Client: What surface does the binder cover on this target, an RNase III domain-containing protein from a Candidatus Bathyarchaeota archaeon?

The target sequence: MTLLAEVGLSGYFKFLHKYSRIEEVLSDKDLASLGDAYINFAYSLALSKSSGKPAGRKLNNSILSLASRKSGIRRMLSHRVNKHEQANAAEALIVYGWLSGIISIKETVDILACEGDLADNISILLKVILERIKGHANFNLNSLHGIP

The starting 74-residue minibinder: QESIRRFFRKIFRKILRRNLEDESMSTEDVVIEYLRFAALGLRKFSRFDEEKLIEIYEAVDDIFRRIFMRFDHQ

Predicted structure:
């Protein structure tokens, strides 16, 4: 099932290679732009799953920034960040988790589709990704690129 | 049910056609475009159940693998 997680990382290994610390992921605006596209697609799937019919929505910055604060992400940043930067950090981390194979789109959608407060669900998603990064040993050793 | 994989492959072919015309497109841009068209295209389905969601996840994984193989350099 996770073939892309194991094999699909080589093209993204060059992309992911530039990050030596998690703070670099959290502050990368280009990654956040990709994350915006990814999370909106995943959220649309979550809404479609919950309703049983097609639904499409964009997550607003207020919900993303609140989820970011609830998750404790900003403690990993060395400087003060505004709401927009907090929302970007969440988007960047979520797509990083997908591209690196830490979390699948199915699992992401399942978490977002849970009943309850959306900001809480996004915070849980962020925490799951952070815990798995810790479990994969050193972030600096993200040389899982075993495929040329 | 018949065309989820075909639908997502059409999106990928459209993105590839654009990439052949604009050779400066980065891997990130290709993924962004694909996800945007995929999200908009969800509205073409009238129903969603667990089987459809599984097909969508598999189609996305398949297309992501194709993007990786085309842009894999090192």
């Amino acid at each position: 099932m996770t073939l892309l997680a194991e094999v699909g990382l080589s093209g993204y290994f060059k992309f992911l290679h530039k990050y030596s610390r998690i703070e670099e992921v959290l502050s990368d605006k280009d990654l956040a732009s990709l994350g915006d596209a990814y999370i909106n697609f995943a959220y649309s799937l979550a809404l479609s799953k919950s309703s049983g019919k097609p639904a499409g929505r964009k997550l607003n910055n207020s919900i993303l920034s609140l989820a970011s604060r609830k998750s404790g992400i900003r403690r990993m940043l060395s400087h003060r960040v505004n709401k927009h930067e907090q929302a970007n950090a969440a988007e960047a981390l979520i797509v990083y988790g997908w591209l690196s194979g830490i979390i699948s789109i199915k699992e992401t959608v399942d978490i977002l589709a849970c009943e309850g407060d959306l900001a809480d669900n996004i915070s849980i998603l962020l925490k799951v990704i952070l815990e798995r990064i810790k479990g994969h040993a050193n972030f600096n050793l993200n040389s899982l690129h075993g495929i040329p | 049910q018949e065309s989820i994989r075909r639908f997502f492959r059409k999106i990928f072919r459209k993105i590839l056609r654009r990439n052949l015309e604009d050779e400066s497109m980065s891997t990130e841009d290709v993924v962004i475009e694909y996800l945007r068209f995929a999200a908009l295209g969800l509205r073409k389905f009238s129903r969603f159940d667990e089987e459809k969601l599984i097909e969508i996840y598999e189609a996305v994984d398949d297309i992501f693998r194709r993007i990786f193989m085309r842009f894999d350099h090192q």

Consultant: It covers a largely hydrophobic, helical face around the target's Phe41, Leu45 and Trp98, bordered by loops, using mainly its own second and third helices. Every structure and binding outcome here is computed, with no measurement behind it. Each design is compared with the template, the best binder so far.

Client: What does p.Val60Thr do?

Consultant: Val60, in the binder's third helix, rests against the target's Phe41 and Trp98. The replacement is predicted to be helpful, and this design becomes the template. Threonine keeps the Trp98 contact but not Phe41, while binder Glu50 gains a salt bridge to target Lys49. Similar size probably preserves the fit, though the gain may be indirect.

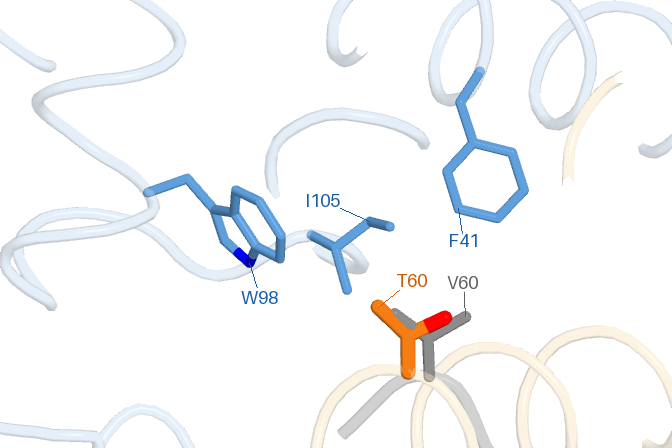
The p.Val60Thr site with target Phe41, Trp98 and Ile105, showing the old side chain in gray, the new in orange and target residues in blue. These views use one predicted model apiece and draw its polar contacts as dashes; the description keeps to bonds found in a majority of the models.

Client: And p.Leu35Tyr, in the second helix?

Consultant: Leu35 nestles among the target's Ala37, Tyr38, Phe41 and Trp98. Predicted affinity decreases sharply, and no reliable binding arrangement emerges. This hydrophobic hollow probably cannot accommodate a longer, rigid ring tipped with a hydroxyl.

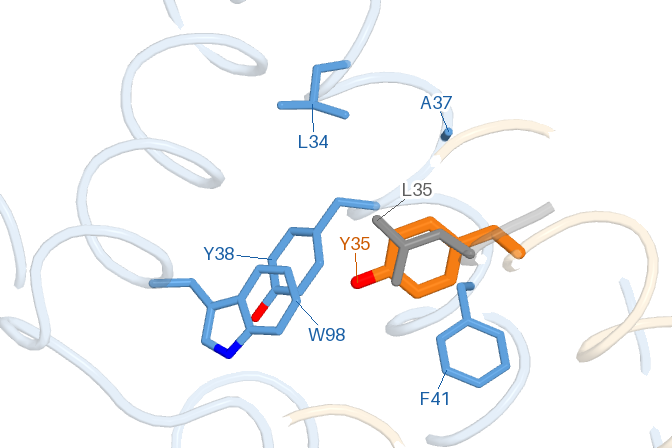
Position 35 for p.Leu35Tyr, with target Ala37, Tyr38, Phe41 and Trp98.

Client: How about p.Asp72Trp, near the binder's C-terminus?

Consultant: Asp72 lies against target Lys14, with a hydrogen bond involving the backbone. The design underperforms badly in silico. Tryptophan moves to target Tyr12, and although binder Ile32 picks up target Ala37, the Glu50 salt bridge and binder Leu42's contact with target Phe41 disappear. The bulky ring may disturb how the whole binder sits.

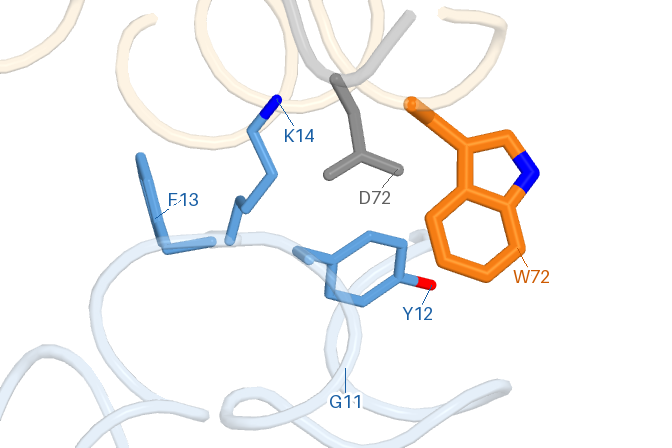
The p.Asp72Trp replacement beside target Tyr12, Phe13 and Lys14.

Client: What happens with p.Thr60Leu?

Consultant: The template's Thr60 leans on target Trp98. Leucine is predicted to be very damaging, leaving no dependable model of the complex. Since valine and threonine both fit, the space seems to suit a short, beta-branched side chain.

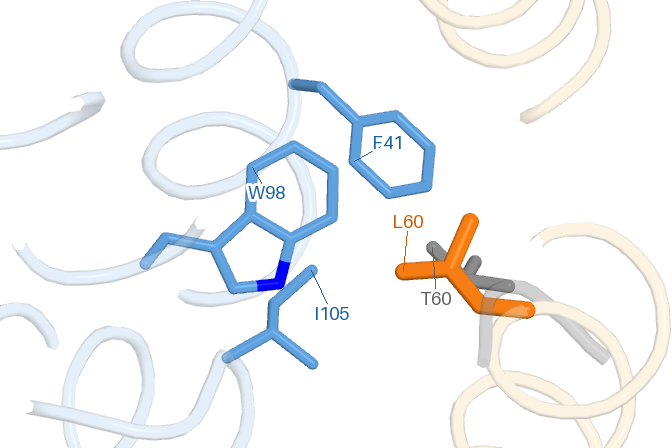
The p.Thr60Leu replacement near target Phe41, Trp98 and Ile105.

Client: What about p.Tyr57Asp, also in the third helix?

Consultant: Tyr57 spreads across the target's Ile105, Lys106 and Val109. This is computed to be strongly unfavorable. Aspartate holds only Ile105, and despite new contacts elsewhere, binder Phe48 slips off target Gly52 and Pro54. A short, charged group is probably poor cover for a patch made largely of hydrocarbon.

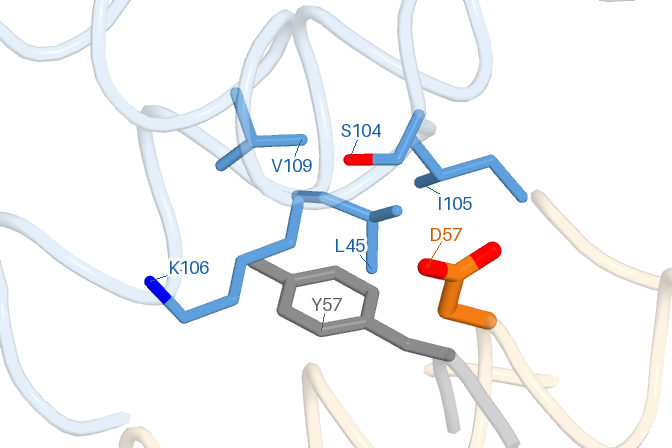
Position 57 for p.Tyr57Asp, with target Ile105, Lys106 and Val109.

Client: And p.Phe48Ala, in the loop between those helices?

Consultant: Phe48 touches the target's Ser48, Gly52, Lys53 and Pro54, and forms a backbone-to-backbone hydrogen bond with Gly52. Predicted affinity decreases steeply. Alanine retains that bond and the Ser48 and Lys53 contacts, but loses the packing on Gly52 and Pro54, and the binder's Glu50 salt bridge goes too. The backbone bond apparently needs a sizable side chain alongside it.

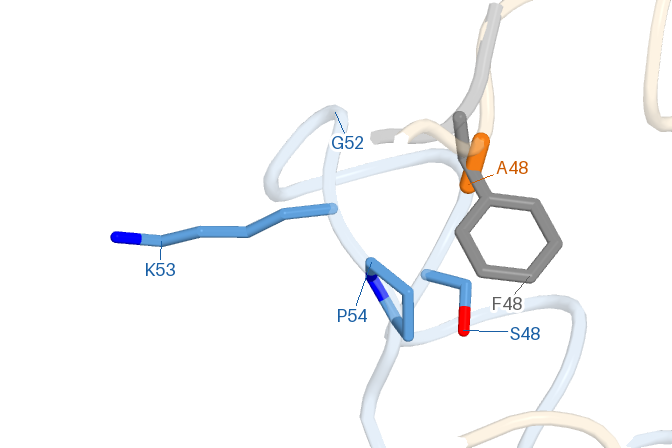
The p.Phe48Ala replacement against target Ser48, Gly52, Lys53 and Pro54.

Client: How does p.Tyr57Pro fare?

Consultant: It removes the ring that covers target Ile105, Lys106 and Val109. The replacement is predicted to be highly harmful, and the binder finds no convincing placement. Like aspartate, proline offers little reach, and lacking an amide hydrogen, it may also distort the helix.

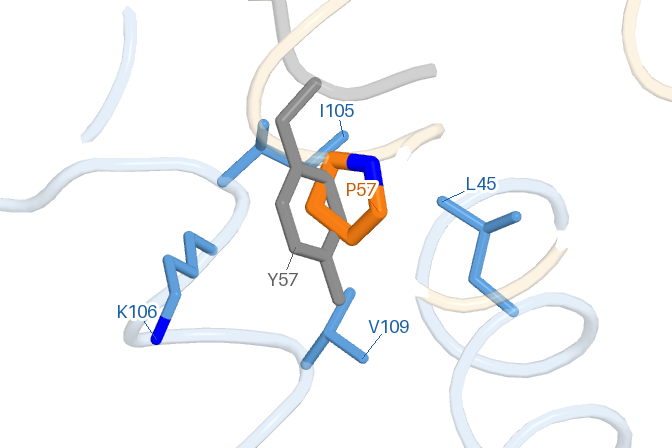
The p.Tyr57Pro site with target Leu45, Ile105, Lys106 and Val109.

Client: What of p.Leu42Gln?

Consultant: Leu42, in the second helix, meets the target's Phe41, Ser44 and Leu45. The design underperforms by a wide margin in silico, with no trustworthy bound structure. Burying a polar amide against phenylalanine and leucine likely costs hydration with little in return.

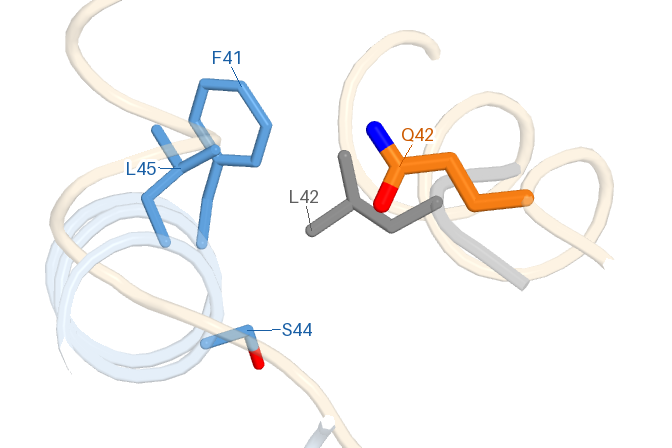
The p.Leu42Gln design laid onto the template's pose, with target Phe41, Ser44 and Leu45.

Client: And p.Glu50Leu?

Consultant: Glu50, early in the third helix, makes the salt bridge with target Lys49. Leucine is computed to be very unfavorable, and the docking becomes uncertain. It cannot pair with the lysine's charge, and it probably leaves a greasy group exposed to water.

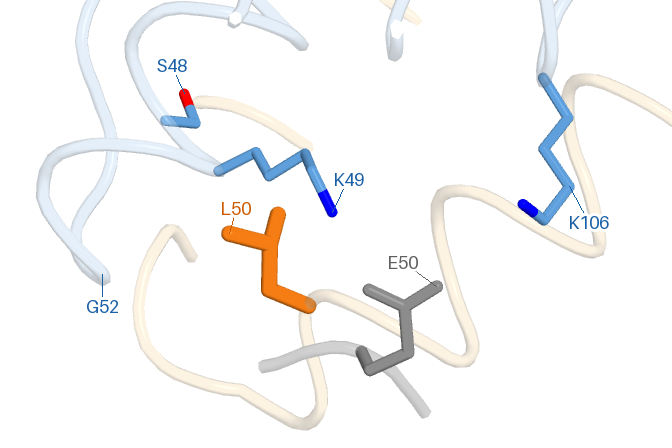
The p.Glu50Leu design superimposed on the template's pose, near target Lys49 and Lys106.

Client: What does p.Ile56Gln bring?

Consultant: Ile56, in the third helix, sits against target Leu45. Predicted affinity decreases greatly, and no binding mode stands out as credible. As with binder position 42, the surface around target Leu45 seems to favor a hydrocarbon partner over an amide.

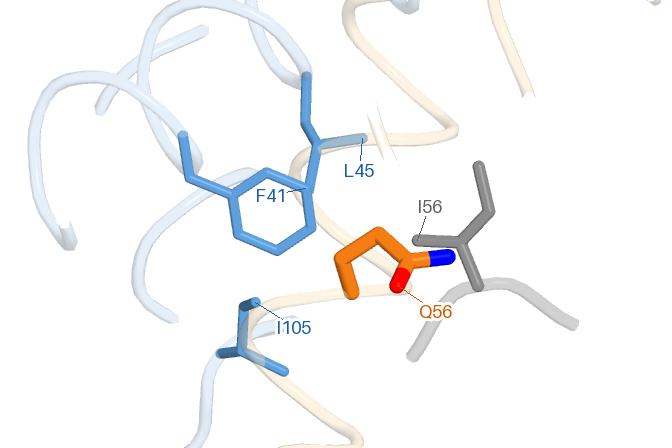
The p.Ile56Gln design placed on the template's pose, with target Phe41, Leu45 and Ile105.

Client: What about the combination p.Arg36Lys/p.Leu53Asp/p.Asp61Gly/p.Ile67Leu?

Consultant: Arg36 and Asp61 only graze the target's Ala37 and Ile105, respectively. Leu53 rests on target Leu45 and Lys49, and Ile67 on target Phe13. The set is predicted to be severely damaging, with no reliable complex. A charge beside Leu45 or a glycine within a helix could explain it, but the effects cannot be separated.

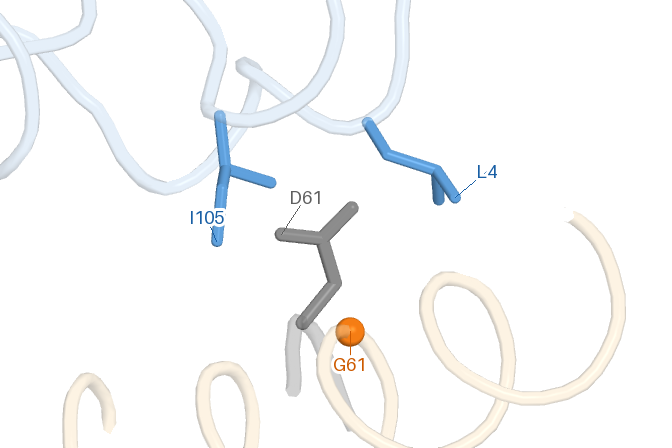
The p.Asp61Gly site of this design, laid onto the template's pose, with target Leu4 and Ile105.

Client: And the charge reversal p.Arg47Glu?

Consultant: Arg47, in the binder's loop, brushes target Gly52, Lys53 and Pro54. The design underperforms in silico. Glutamate only skims Gly52. Elsewhere, binder Glu50 gains a salt bridge to target Lys106 and binder Tyr57 reaches target Leu45, but binder Leu35 loses target Trp98. These mixed changes do not clearly explain the result.

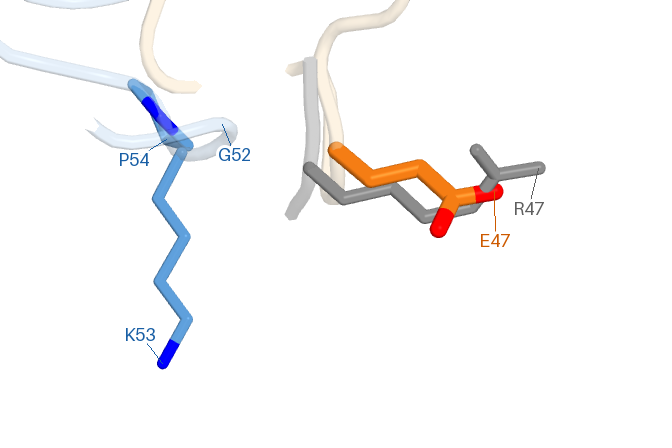
The p.Arg47Glu replacement beside target Gly52, Lys53 and Pro54.

Client: How does p.Glu50Asn compare?

Consultant: This again replaces the partner of target Lys49. It is predicted to be harmful, though less so than leucine. The shorter, neutral asparagine hardly reaches the lysine. Both results suggest that the negative charge matters, with polarity alone a partial substitute.

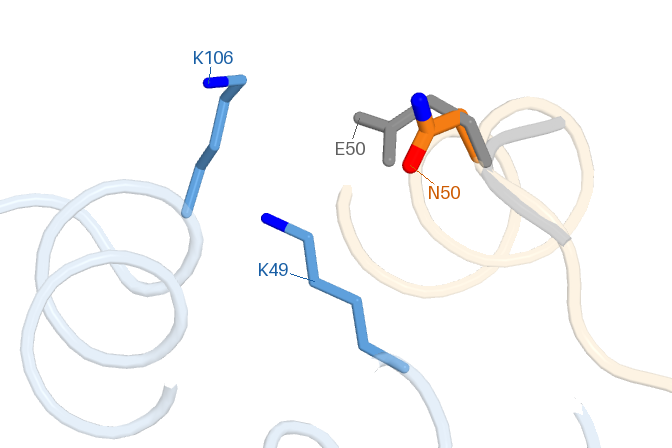
Position 50 for p.Glu50Asn, with target Lys49 and Lys106.

Client: What happens with p.Thr27Trp/p.Ala38Tyr/p.Tyr57Ile/p.Ile67Phe?

Consultant: Thr27 and Ile67 both contact target Phe13, Ala38 faces target Phe41, and Tyr57 covers target Ile105, Lys106 and Val109. Together the replacements are computed to be strongly unfavorable, and the binder's position is left unresolved. The added rings may crowd the interface while the loss of tyrosine uncovers its patch, but no single replacement can be blamed.

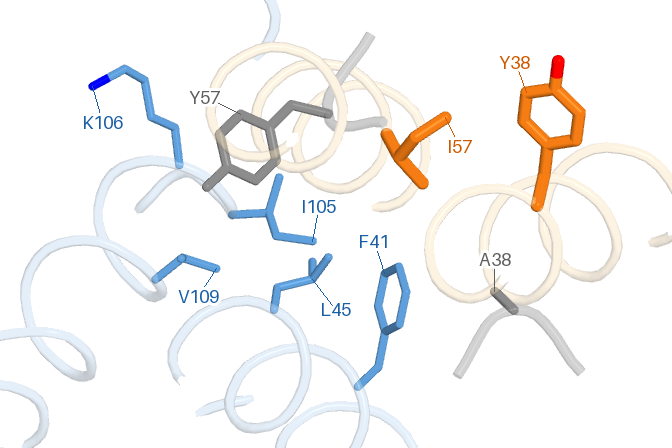
The p.Tyr57Ile and p.Ala38Tyr sites, overlaid on the template's pose, with target Phe41, Leu45, Ile105, Lys106 and Val109.

Client: And p.Asp61Asn?

Consultant: Asp61, in the third helix, has only a glancing contact with target Ile105. Predicted affinity decreases. Asparagine lightly touches target Trp98 and Ile105, and binder Glu50 loses its salt bridge to target Lys49. The charge may matter, but such faint local contacts do not show why.

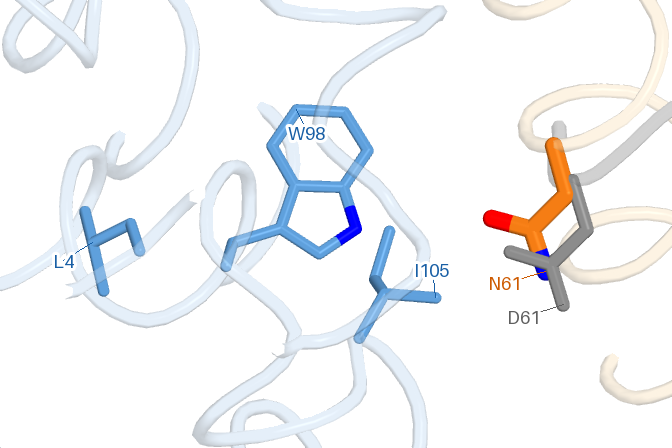
The p.Asp61Asn replacement near target Leu4, Trp98 and Ile105.

Client: What does p.Phe64Val do?

Consultant: Phe64, further along that helix, presses on the target's Phe13, Trp98 and Leu99. The design outperforms the template in silico and takes its place. Valine keeps Phe13 and Trp98. Binder Arg36 gains a salt bridge with target Asp36, and binder Ile32 and Tyr57 reach target Ala37 and Leu45, while binder Thr27 and Asp72 lose packing on target Phe13 and Lys14. The smaller side chain may let the helices settle more snugly.

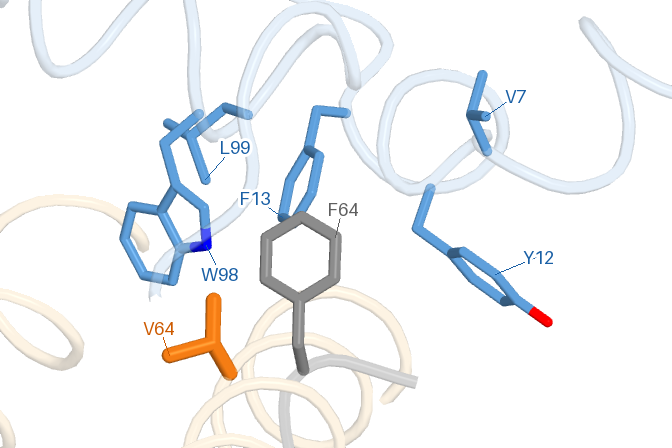
The p.Phe64Val site with target Phe13, Trp98 and Leu99.

Client: How about p.Glu28Ile/p.Ala39Gln/p.Phe48Met/p.Asp72Ala?

Consultant: Glu28 scarcely touches target Phe15 and Leu34, Ala39 rests on target Phe41, Phe48 lies along the target's Ser48 to Pro54 stretch, and Asp72 grazes target Tyr12 and Lys14. The combination is predicted to be advantageous and becomes the template. On the target, Ile28 now packs against Phe15 and Leu34, while Gln39 spans Asn40, Phe41 and Ser44, hydrogen bonding to the serine. Met48 keeps target Ser48, Lys53, Pro54 and the Gly52 backbone bond, and Ala72 has no lasting contact. Better hydrophobic cover and the new hydrogen bond are plausible contributors, but the credit belongs to the set.

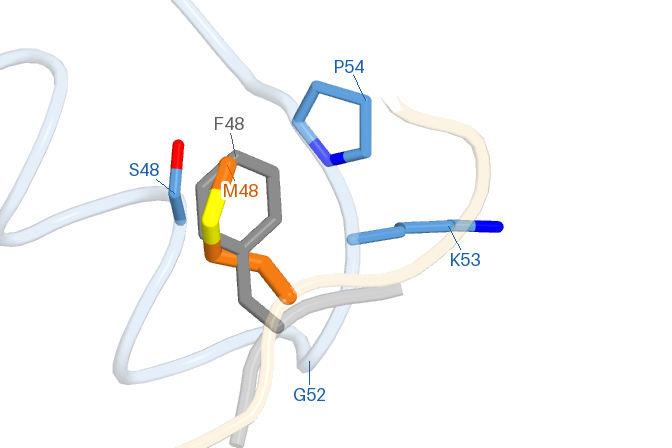
The p.Phe48Met site with target Ser48, Gly52, Lys53 and Pro54.

Client: And p.Ala38Gly?

Consultant: Ala38's methyl group, in the second helix, meets target Phe41. Predicted affinity decreases sharply. Glycine makes no stable contact and the binder shifts, its Ile28, Arg36 and Gln39 losing their packing or pairing with target Phe15, Asp36 and Ser44. The methyl probably both fills a small space and steadies the helix.

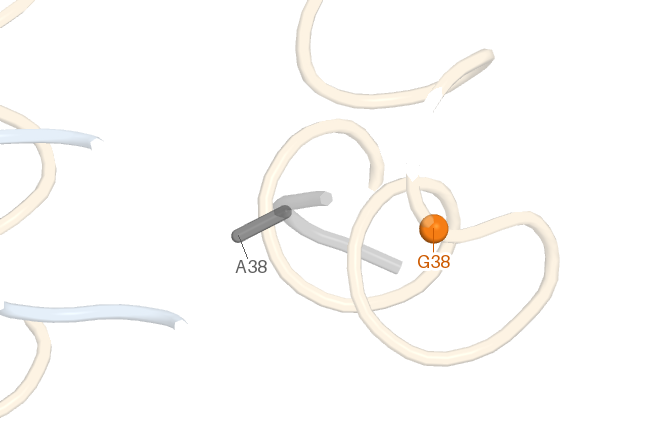
The p.Ala38Gly site, with the template laid onto the new pose and no target residue close enough to draw.

Client: What about p.Val31Trp/p.Met48Asp/p.Ile56His/p.Asp61Met?

Consultant: Val31 contacts target Leu34, Met48 lines the target's Gly52 loop, Ile56 meets target Leu45, and Asp61 now hydrogen bonds to target Trp98. The design is predicted to be very harmful, yielding no believable complex. Added bulk, polar groups at hydrophobic contacts and the loss of aspartate could each contribute.

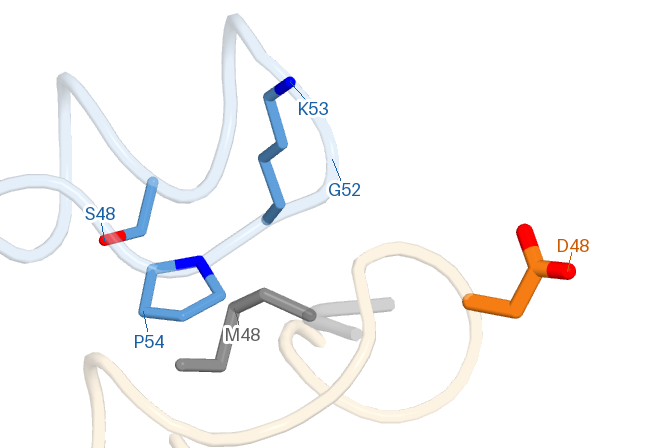
The p.Met48Asp site of this design, set onto the template's pose, with target Ser48, Gly52, Lys53 and Pro54.

Client: Which design comes out best overall?

Consultant: The one carrying p.Glu28Ile/p.Ala39Gln/p.Phe48Met/p.Val60Thr/p.Phe64Val/p.Asp72Ala. It far outperforms the starting binder in silico, and its interface is predicted with confidence.

Its sequence is: QESIRRFFRKIFRKILRRNLEDESMSTIDVVIEYLRFAQLGLRKFSRMDEEKLIEIYEATDDIVRRIFMRFAHQ

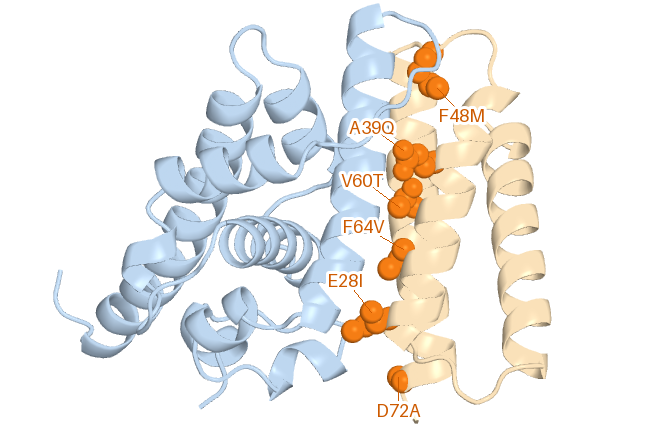
The whole final complex, with the target pale blue, the binder pale orange and side chains that differ from the start as orange spheres.

Client: So what does this target want from a binder?

Consultant: The predictions favor a closely fitted hydrophobic core over the target's Phe41, Leu45 and Trp98. On the binder, that means leucine at 35 and 42, alanine at 38, isoleucine at 56, and compact side chains at 60 and 64, such as threonine and valine. Binder Tyr57 should cover the target's Ile105 patch, and position 48 needs a sizable nonpolar group beside its backbone bond to target Gly52.

Around the rim, they favor binder Glu50 paired with target Lys49, and keeping binder Arg47 and Asp61. Binder Ile28 and Gln39 fit well, though their support comes only from a combined design. The predictions argue against extra bulk at 35, 60 or 72, polar amides facing target Leu45, shrinking the side chains at 48 or 57 too far, and glycine or proline within the binding helices.